# Reading a Nanobody Interface on a Helical Target

The surface covered by this binder is mostly helical. Greasy and aromatic side chains form its middle, acidic residues line one side, and a lysine sits near a tryptophan on the other. It belongs to a PriCT-2 domain-containing protein from *Alistipes ihumii*, and the sequence shown may be only one domain of it. The binder is a nanobody, a single antibody domain that makes contact mainly through three loops, CDR1, CDR2 and CDR3. Structures and outcomes alike are computed, not measured, so every binding effect here is a prediction.

Target sequence: MMYTDEISNEIRDASFLPKKKITEHKTMNPEYCFSLVETLVDELRKRKANIAENRSDRYAIGCSLASELKERGRAFFHTVSSLSAKYDARKCNRQYDRCLIHCDRYTLDTFFRYCKEAWLRW

Starting binder sequence: QVQLVESGGGLVQAGGSLRLSCAASGSISGINVMGWYRQAPGKERELVAAIFFNGKEYYADSVKGRFTISRDNAKNTVYLQMNSLKPEDTAVYYCNFDQLPTGPSDDLFLDYWGKGTPVTVSS

Co-folded model of the target and the binder:
Amino acid sequence: MMYTDEISNEIRDASFLPKKKITEHKTMNPEYCFSLVETLVDELRKRKANIAENRSDRYAIGCSLASELKERGRAFFHTVSSLSAKYDARKCNRQYDRCLIHCDRYTLDTFFRYCKEAWLRW
Amino acid sequence: QVQLVESGGGLVQAGGSLRLSCAASGSISGINVMGWYRQAPGKERELVAAIFFNGKEYYADSVKGRFTISRDNAKNTVYLQMNSLKPEDTAVYYCNFDQLPTGPSDDLFLDYWGKGTPVTVSS
């Protein structure tokens, strides 16, 4: 057994260094990542936890989902975005299209951080 | 604080079966995933199977149809039933528990590992 943390990703999103190792190990398995995200999105929906209210948060979440899930993350992005009264399906699609192109500096860690903050408020 | 204790490993002939168990101590609630990883000598640790708090299951392609993961929430225990075992299943099997913390921690996930239980499948 060996677990040695990769520190690098905390610098970009503040203090998530221990989680990069876990994320790297699990994000290398696409079906595991899909299942984990599906589970979290379902929990957000059940609790009506709107984590994508402002534009910057919504864009970061979209890019995070696109970075790992690519086109498979679109439906999740719609579900998360739909918890806001500002939701517009056509605009959401255009936002995700941009995320697919511009997500190269993101990982799923961003999405997980938003879920954790929402979870702390439950 | 969660501690994991695996059992059920050993030596078995090809075609045989083993059932791995992993008992977790401590408070387990909220968003979590229990799972099994394995590592053969000189190879990377790989995910074998996982079961999410909502009951959703994941299996690596190499074990689908042969392995079954389950959990007993009353005992905080996860099981891996391994049937039709093959020599390529030989590895140390590690229990993993991954939890999204509810406290003020900066950690994104709290990740716990067992010490591993060796499984050897002879031909």

Residues are numbered sequentially along each chain. In the starting model, the binder's Phe52 (CDR2) rests on the target's Tyr32, Ser35, Leu36 and Thr39, while its Lys56 pairs with the target's Glu38. Ile31 (CDR1) reaches the target's Leu40, Glu43 and Trp119. CDR3 covers the target's Phe112 and Lys116. This design is the first baseline; each mutant is compared with the best design so far.

## 1. Positions 56 and 111

With arginine in place of Lys56 (CDR2) and serine in place of Asp111 (CDR3), the binder is predicted to hold the target just as firmly. The baseline stays. Lys56 forms a salt bridge with the target's Glu38; Arg56 keeps it and adds contacts with the target's Asp42 and Thr39. Position 111 has little contact either way. Both side chains at 56 are positive, which probably explains why the acidic patch accepts either.

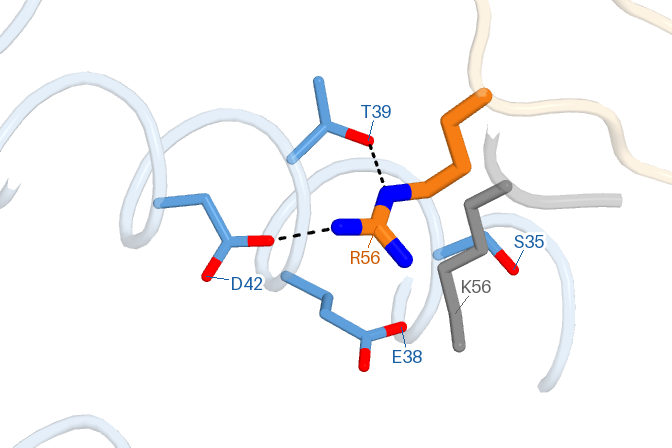
Arginine in place of Lys56, with the old side chain in gray, the new one in orange and the target's Ser35, Glu38, Thr39 and Asp42 in blue. These views use one predicted model apiece and draw its polar contacts as dashes; the text counts only contacts that most of the models share.

## 2. Positions 104, 108 and 111

The binder with aspartate in place of Pro104, proline in place of Leu108 and threonine in place of Asp111, all in CDR3, is a weaker predicted hit than the baseline, which is kept. Leu108 lies against the target's Asp109, Phe112 and Arg113, whereas the other two positions lack steady contacts. The mutant's placement is too uncertain to read, so the contacts cannot say which substitution matters.

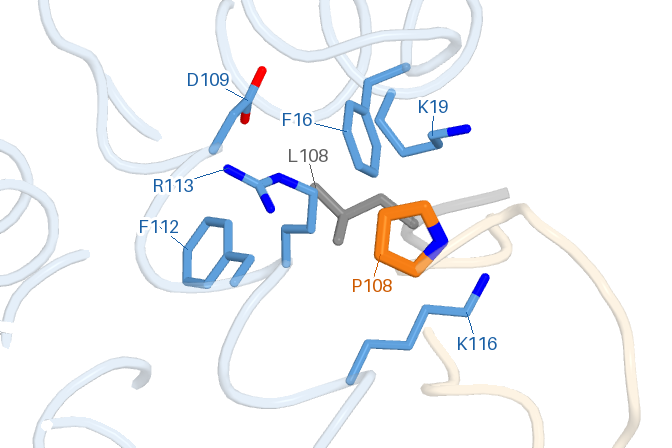
Proline in place of Leu108, laid onto the earlier design's pose, with the target's Phe16, Lys19, Asp109, Phe112, Arg113 and Lys116.

## 3. Positions 33, 50 and 58

The sequence containing tyrosine in place of Val33 (CDR1), valine in place of Ala50 and arginine in place of Tyr58 (both CDR2) is predicted to bind the target more loosely. The baseline stays. Val33 and Ala50 both touch the target's Tyr32, while Tyr58 hydrogen-bonds to its Asn29 and rests on its Glu31. No dependable pose emerges for the mutant. Added bulk beside Tyr32 may be part of the problem, but the three effects cannot be separated.

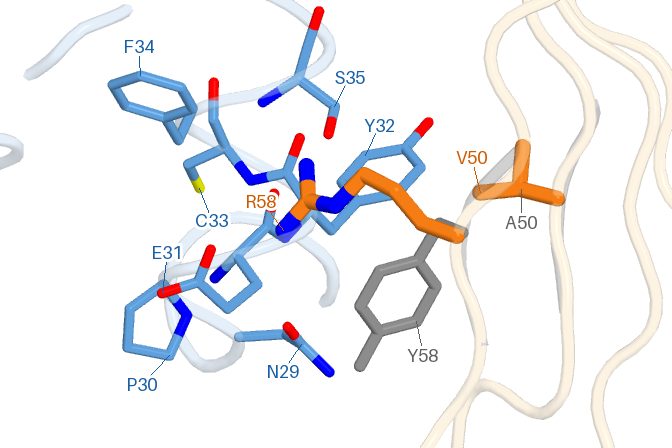
Arginine in place of Tyr58 and valine in place of Ala50, laid onto the earlier design's pose, with the target's Asn29, Pro30, Glu31, Tyr32, Cys33, Phe34 and Ser35.

## 4. Positions 30, 53 and 103

Serine in place of Gly30 (CDR1), leucine in place of Phe53 (CDR2) and arginine in place of Gly103 (CDR3) are together predicted to be neutral for binding, relative to the baseline, which remains. Ser30 gains a hydrogen bond to the target's Arg47, and Leu53 keeps Phe53's contacts with the target's Thr39 and Glu43. Arg103 makes only light contact. The pose shifts, and the backbone hydrogen bonds from Ser105 and Asp107 to the target's Lys116 disappear. Gains and losses may roughly cancel.

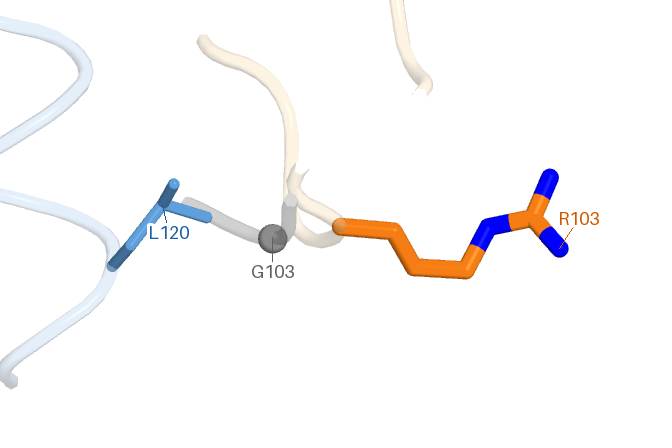
Arginine in place of Gly103, with the old binder laid onto the new pose and the target's Leu120.

## 5. Positions 30, 101 and 108

For the mutant with serine in place of Gly30, glycine in place of Pro101 and proline in place of Leu108, the predicted affinity shows a gain. It becomes the new baseline. Pro108 covers the same target residues as Leu108 did: Asp109, Phe112 and Arg113. Gly101 still grazes the target's Lys116, and Ser30 has no steady contact. As the pose shifts, Asp106's backbone gains a hydrogen bond to the target's Arg113, which may help. The credit belongs to the set.

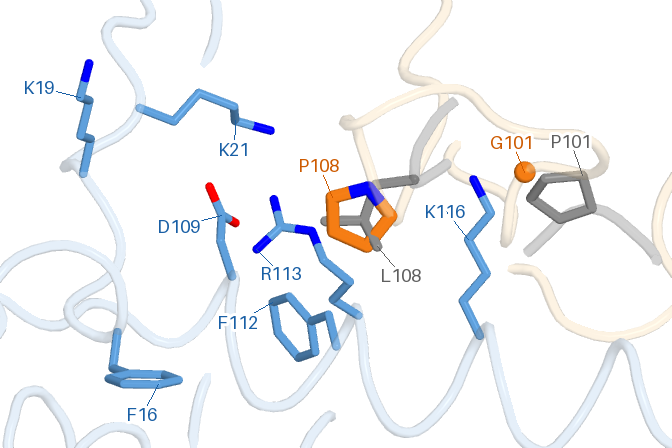
Proline in place of Leu108 and glycine in place of Pro101, with the target's Phe16, Lys19, Lys21, Asp109, Phe112, Arg113 and Lys116.

## 6. Positions 53 and 106

With leucine in place of Phe53 and proline in place of Asp106 (CDR3), the binder is predicted to hold the target less firmly, and the baseline stays. Leu53 retains the contacts with the target's Thr39 and Glu43. Pro106 loses the backbone hydrogen bond to the target's Arg113 and keeps only a slight touch. That lost bond is the likelier cause, though neither substitution is tested alone.

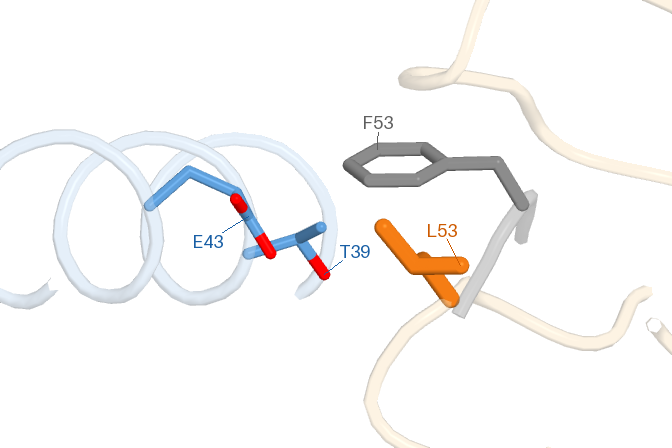
Leucine in place of Phe53, with the target's Thr39 and Glu43.

## 7. Positions 53, 100 and 102

The binder with leucine in place of Phe53, phenylalanine in place of Leu100 and serine in place of Thr102 (both CDR3) is a far weaker predicted hit than the baseline, which is kept. Phe100 actually touches more of the target, adding Leu40 and Cys115 to Lys116 and Trp119. Elsewhere contact thins: Leu53 only grazes the target, Ser102 misses it, and the hydrogen bond from Asp106 is gone. These losses may contribute, but they do not clearly explain so large a drop.

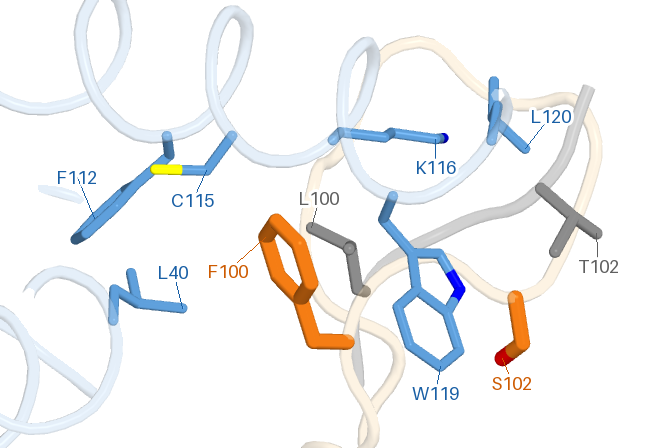
Phenylalanine in place of Leu100 and serine in place of Thr102, with the target's Leu40, Phe112, Cys115, Lys116, Trp119 and Leu120.

## 8. Positions 103 and 106

The sequence containing arginine in place of Gly103 and proline in place of Asp106 is predicted to bind the target more loosely. The baseline stays. Gly103 and Asp106 each give a backbone hydrogen bond, to the target's Lys116 and Arg113 respectively, and the mutant has neither. Leu100 also loses its contact with the target's Trp119. The missing polar contacts plausibly account for the decline, without showing which substitution costs more.

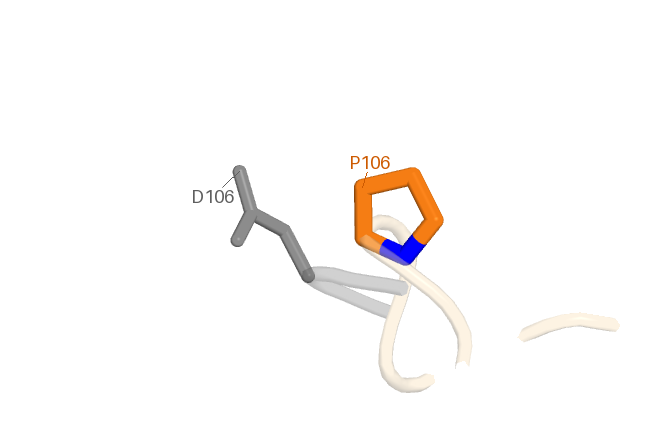
Proline in place of Asp106, with the old binder laid onto the new pose and no target residue close enough to be drawn.

## 9. Positions 100 and 101

Alanine in place of Leu100 and serine in place of Gly101 are together likely, relative to the baseline, to be strongly detrimental to binding the target. The baseline stays. Leu100 rests on the target's Lys116 and Trp119; Ala100 merely brushes Trp119. Ser101 changes little locally, but the pose shifts and Asp106's hydrogen bond is lost. Alanine is probably too small to fill leucine's place.

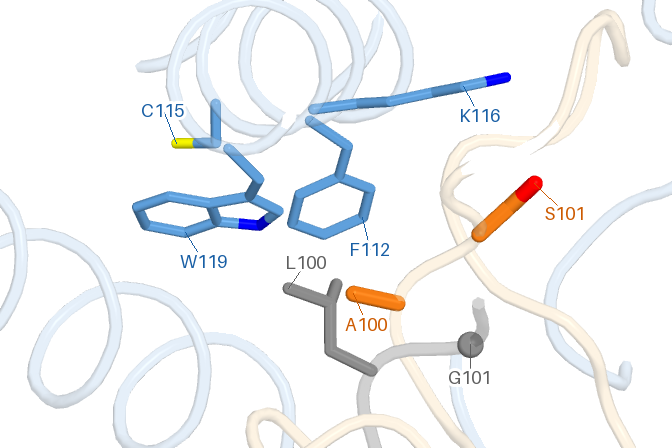
Alanine in place of Leu100 and serine in place of Gly101, with the target's Phe112, Cys115, Lys116 and Trp119.

## 10. Positions 31 and 109

For the mutant with valine in place of Ile31 and tyrosine in place of Phe109 (CDR3), the predicted affinity shows a large loss. The baseline is unchanged. Ile31 leans on the target's Trp119, and Phe109 sits against its Leu36 and Phe112. The mutant's pose cannot be trusted in detail. Tyrosine's added polarity may suit this greasy spot poorly, but valine's smaller size could also matter.

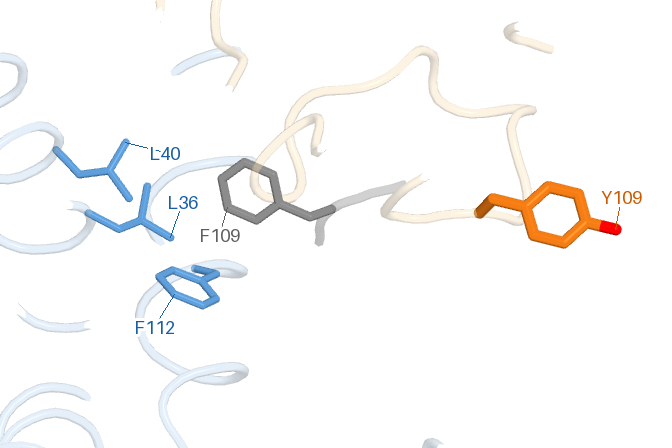
Tyrosine in place of Phe109, laid onto the earlier design's pose, with the target's Leu36, Leu40 and Phe112.

## 11. Positions 53 and 111

With leucine in place of Phe53 and threonine in place of Asp111, the binder is predicted to hold the target more firmly, and it becomes the new baseline. Leu53 keeps its contact with the target's Glu43 but not Thr39. Thr111 gives up Asp111's salt bridge with the target's Lys26. Counted locally, these are losses; the binder also settles in a different pose, and the contacts do not explain the gain.

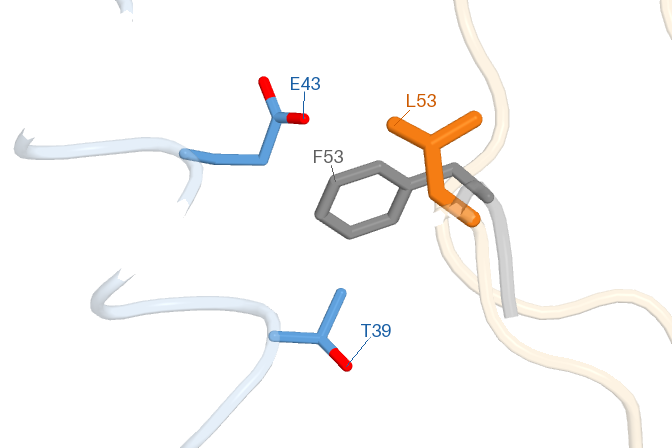
Leucine in place of Phe53, with the old binder laid onto the new pose and the target's Thr39 and Glu43.

## 12. Positions 54 and 56

The binder with arginine in place of Asn54 (CDR2) and valine in place of Lys56 is a far weaker predicted hit than the baseline, which remains. Asn54 hydrogen-bonds to the target's Thr39, and Lys56 pairs with its Glu38. The mutant yields no reliable pose. Uncharged Val56 cannot form that salt bridge, a likely part of the loss, though Arg54 may contribute too.

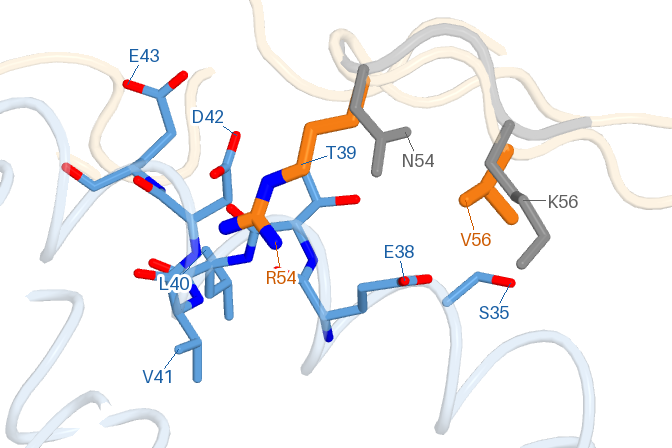
Arginine in place of Asn54 and valine in place of Lys56, laid onto the earlier design's pose, with the target's Ser35, Glu38, Thr39, Leu40, Val41, Asp42 and Glu43.

## 13. Positions 52 and 101

The sequence containing serine in place of Phe52 and arginine in place of Gly101 is predicted to bind the target much more loosely. The baseline stays. Phe52 spans the target's Tyr32, Ser35, Leu36 and Thr39, while Gly101's backbone hydrogen-bonds to Tyr32. No clear pose survives. Small, polar serine probably cannot replace phenylalanine's broad nonpolar contact, but Arg101 shares the blame.

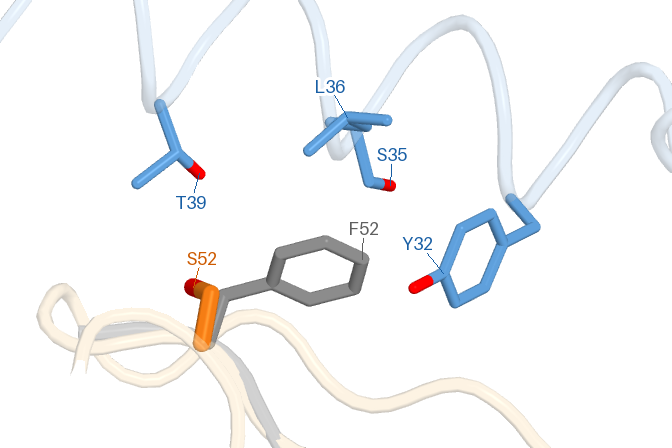
Serine in place of Phe52, laid onto the earlier design's pose, with the target's Tyr32, Ser35, Leu36 and Thr39.

## 14. Positions 30 and 53

Alanine in place of Ser30 and phenylalanine in place of Leu53 are together likely, relative to the baseline, to be detrimental to binding the target. The baseline stays. Ser30's light touches on the target's Arg47 and Trp119 vanish, as does Leu53's contact with its Glu43. The pose shifts, and Asn32 and Asn54 lose their hold on the target's Thr39. The larger Phe53 may fit this pose less well than leucine.

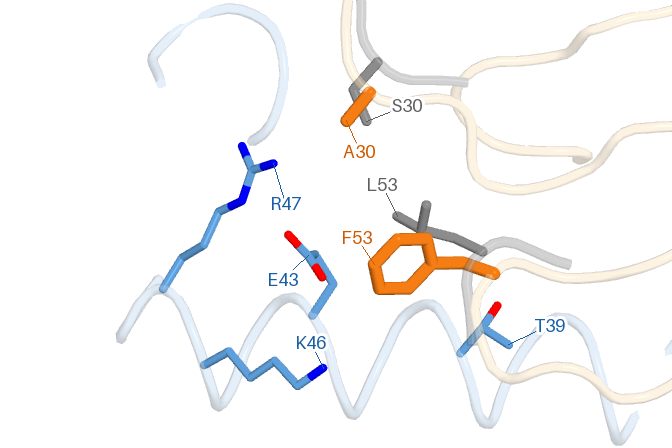
Phenylalanine in place of Leu53 and alanine in place of Ser30, with the target's Thr39, Glu43, Lys46 and Arg47.

## 15. Positions 58 and 103

For the mutant with phenylalanine in place of Tyr58 and aspartate in place of Gly103, the predicted affinity shows a large loss, so the baseline stays. Phe58 keeps the target's Asn29 and Glu31 but loses Tyr32. Asp103 gains a salt bridge and a backbone hydrogen bond to the target's Lys116. The overall pose differs, and the contacts do not fully explain the result; evidently, a new charge pair is no guarantee of a better prediction.

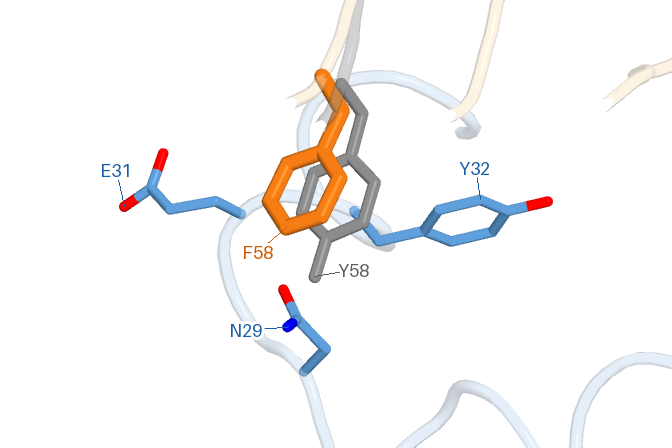
Phenylalanine in place of Tyr58, with the target's Asn29, Glu31 and Tyr32.

## 16. Positions 32, 33 and 54

With glutamine in place of Asn32 (CDR1), tyrosine in place of Val33 and tyrosine in place of Asn54, the binder is predicted to hold the target far less firmly. The baseline stays. Asn32 rests on the target's Thr39 and Trp119, Val33 grazes Tyr32 and Leu36, and Asn54 hydrogen-bonds to Thr39. The model gives no dependable new pose. All three replacements are larger, so crowding is possible, but no single culprit emerges.

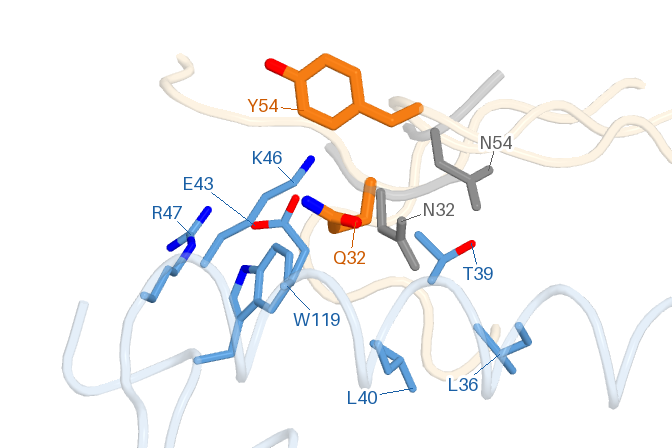
Glutamine in place of Asn32 and tyrosine in place of Asn54, laid onto the earlier design's pose, with the target's Leu36, Thr39, Leu40, Glu43, Lys46, Arg47 and Trp119.

## 17. Positions 32 and 100

The binder with isoleucine in place of Asn32 and phenylalanine in place of Leu100 is a far stronger predicted hit than the baseline, and it replaces it. Ile32 trades Asn32's contacts for the target's Leu40. Phe100 keeps Lys116 and Trp119, adds Leu120, and gains a backbone hydrogen bond to Trp119. Pro104 now meets the target's Tyr32. Some contacts are lost, including Lys64's salt bridge with the target's Glu31. Greater nonpolar contact probably outweighs them, with the credit shared.

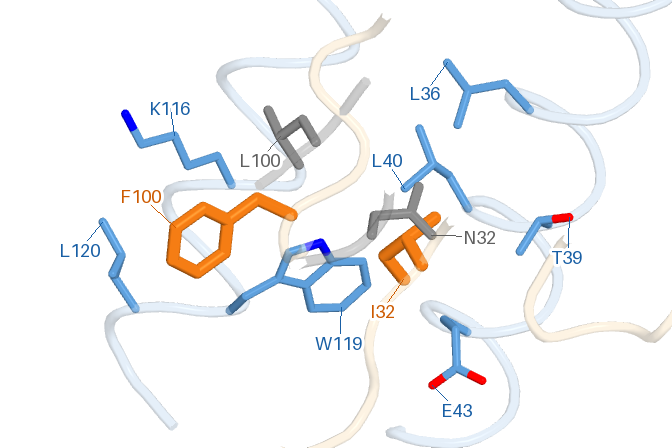
Phenylalanine in place of Leu100 and isoleucine in place of Asn32, with the target's Leu36, Thr39, Leu40, Glu43, Lys116, Trp119 and Leu120.

## The best design

This last mutant is the overall best, with a far stronger predicted affinity than the starting design. It carries Ser30, Ile32, Leu53, Phe100, Gly101, Pro108 and Thr111.

Final binder sequence: QVQLVESGGGLVQAGGSLRLSCAASGSISSIIVMGWYRQAPGKERELVAAIFLNGKEYYADSVKGRFTISRDNAKNTVYLQMNSLKPEDTAVYYCNFDQFGTGPSDDPFLTYWGKGTPVTVSS

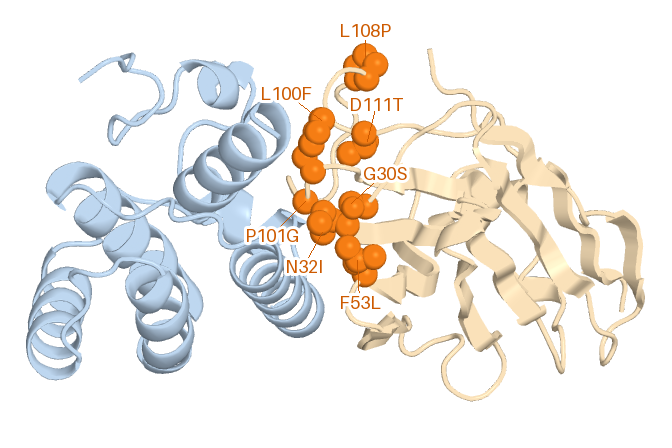
The whole final complex, with the target in pale blue, the binder in pale orange and the side chains that differ from the start as orange spheres.

## What this target wants from a binder

The predictions favor a nonpolar core with polar anchors around it. Position 52 calls for a broad aromatic such as phenylalanine over the target's Tyr32, Leu36 and Thr39. Position 100 needs a sizeable nonpolar side chain against Lys116 and Trp119: alanine does badly there, while phenylalanine appears in both a large loss and the largest gain, so its value depends on its surroundings. Isoleucine at 32 suits the target's Leu40 in that same winning pair.

Around this core, position 56 needs a positive charge facing Glu38; lysine and arginine look interchangeable. Asn54 is worth keeping for its bond to Thr39, and Tyr58 for its contacts with Asn29, Glu31 and Tyr32, although their replacements are tested only in company. Leucine at 53 is acceptable and perhaps preferable to phenylalanine in the later pose.

The predictions advise against tyrosine at 33, which appears in two losing mutants, and proline at 106, which twice accompanies a lost backbone hydrogen bond. Charged residues at 103 bring no gain. Proline at 108 and threonine at 111 appear in both losing and improved mutants, so they are best judged within the whole loop.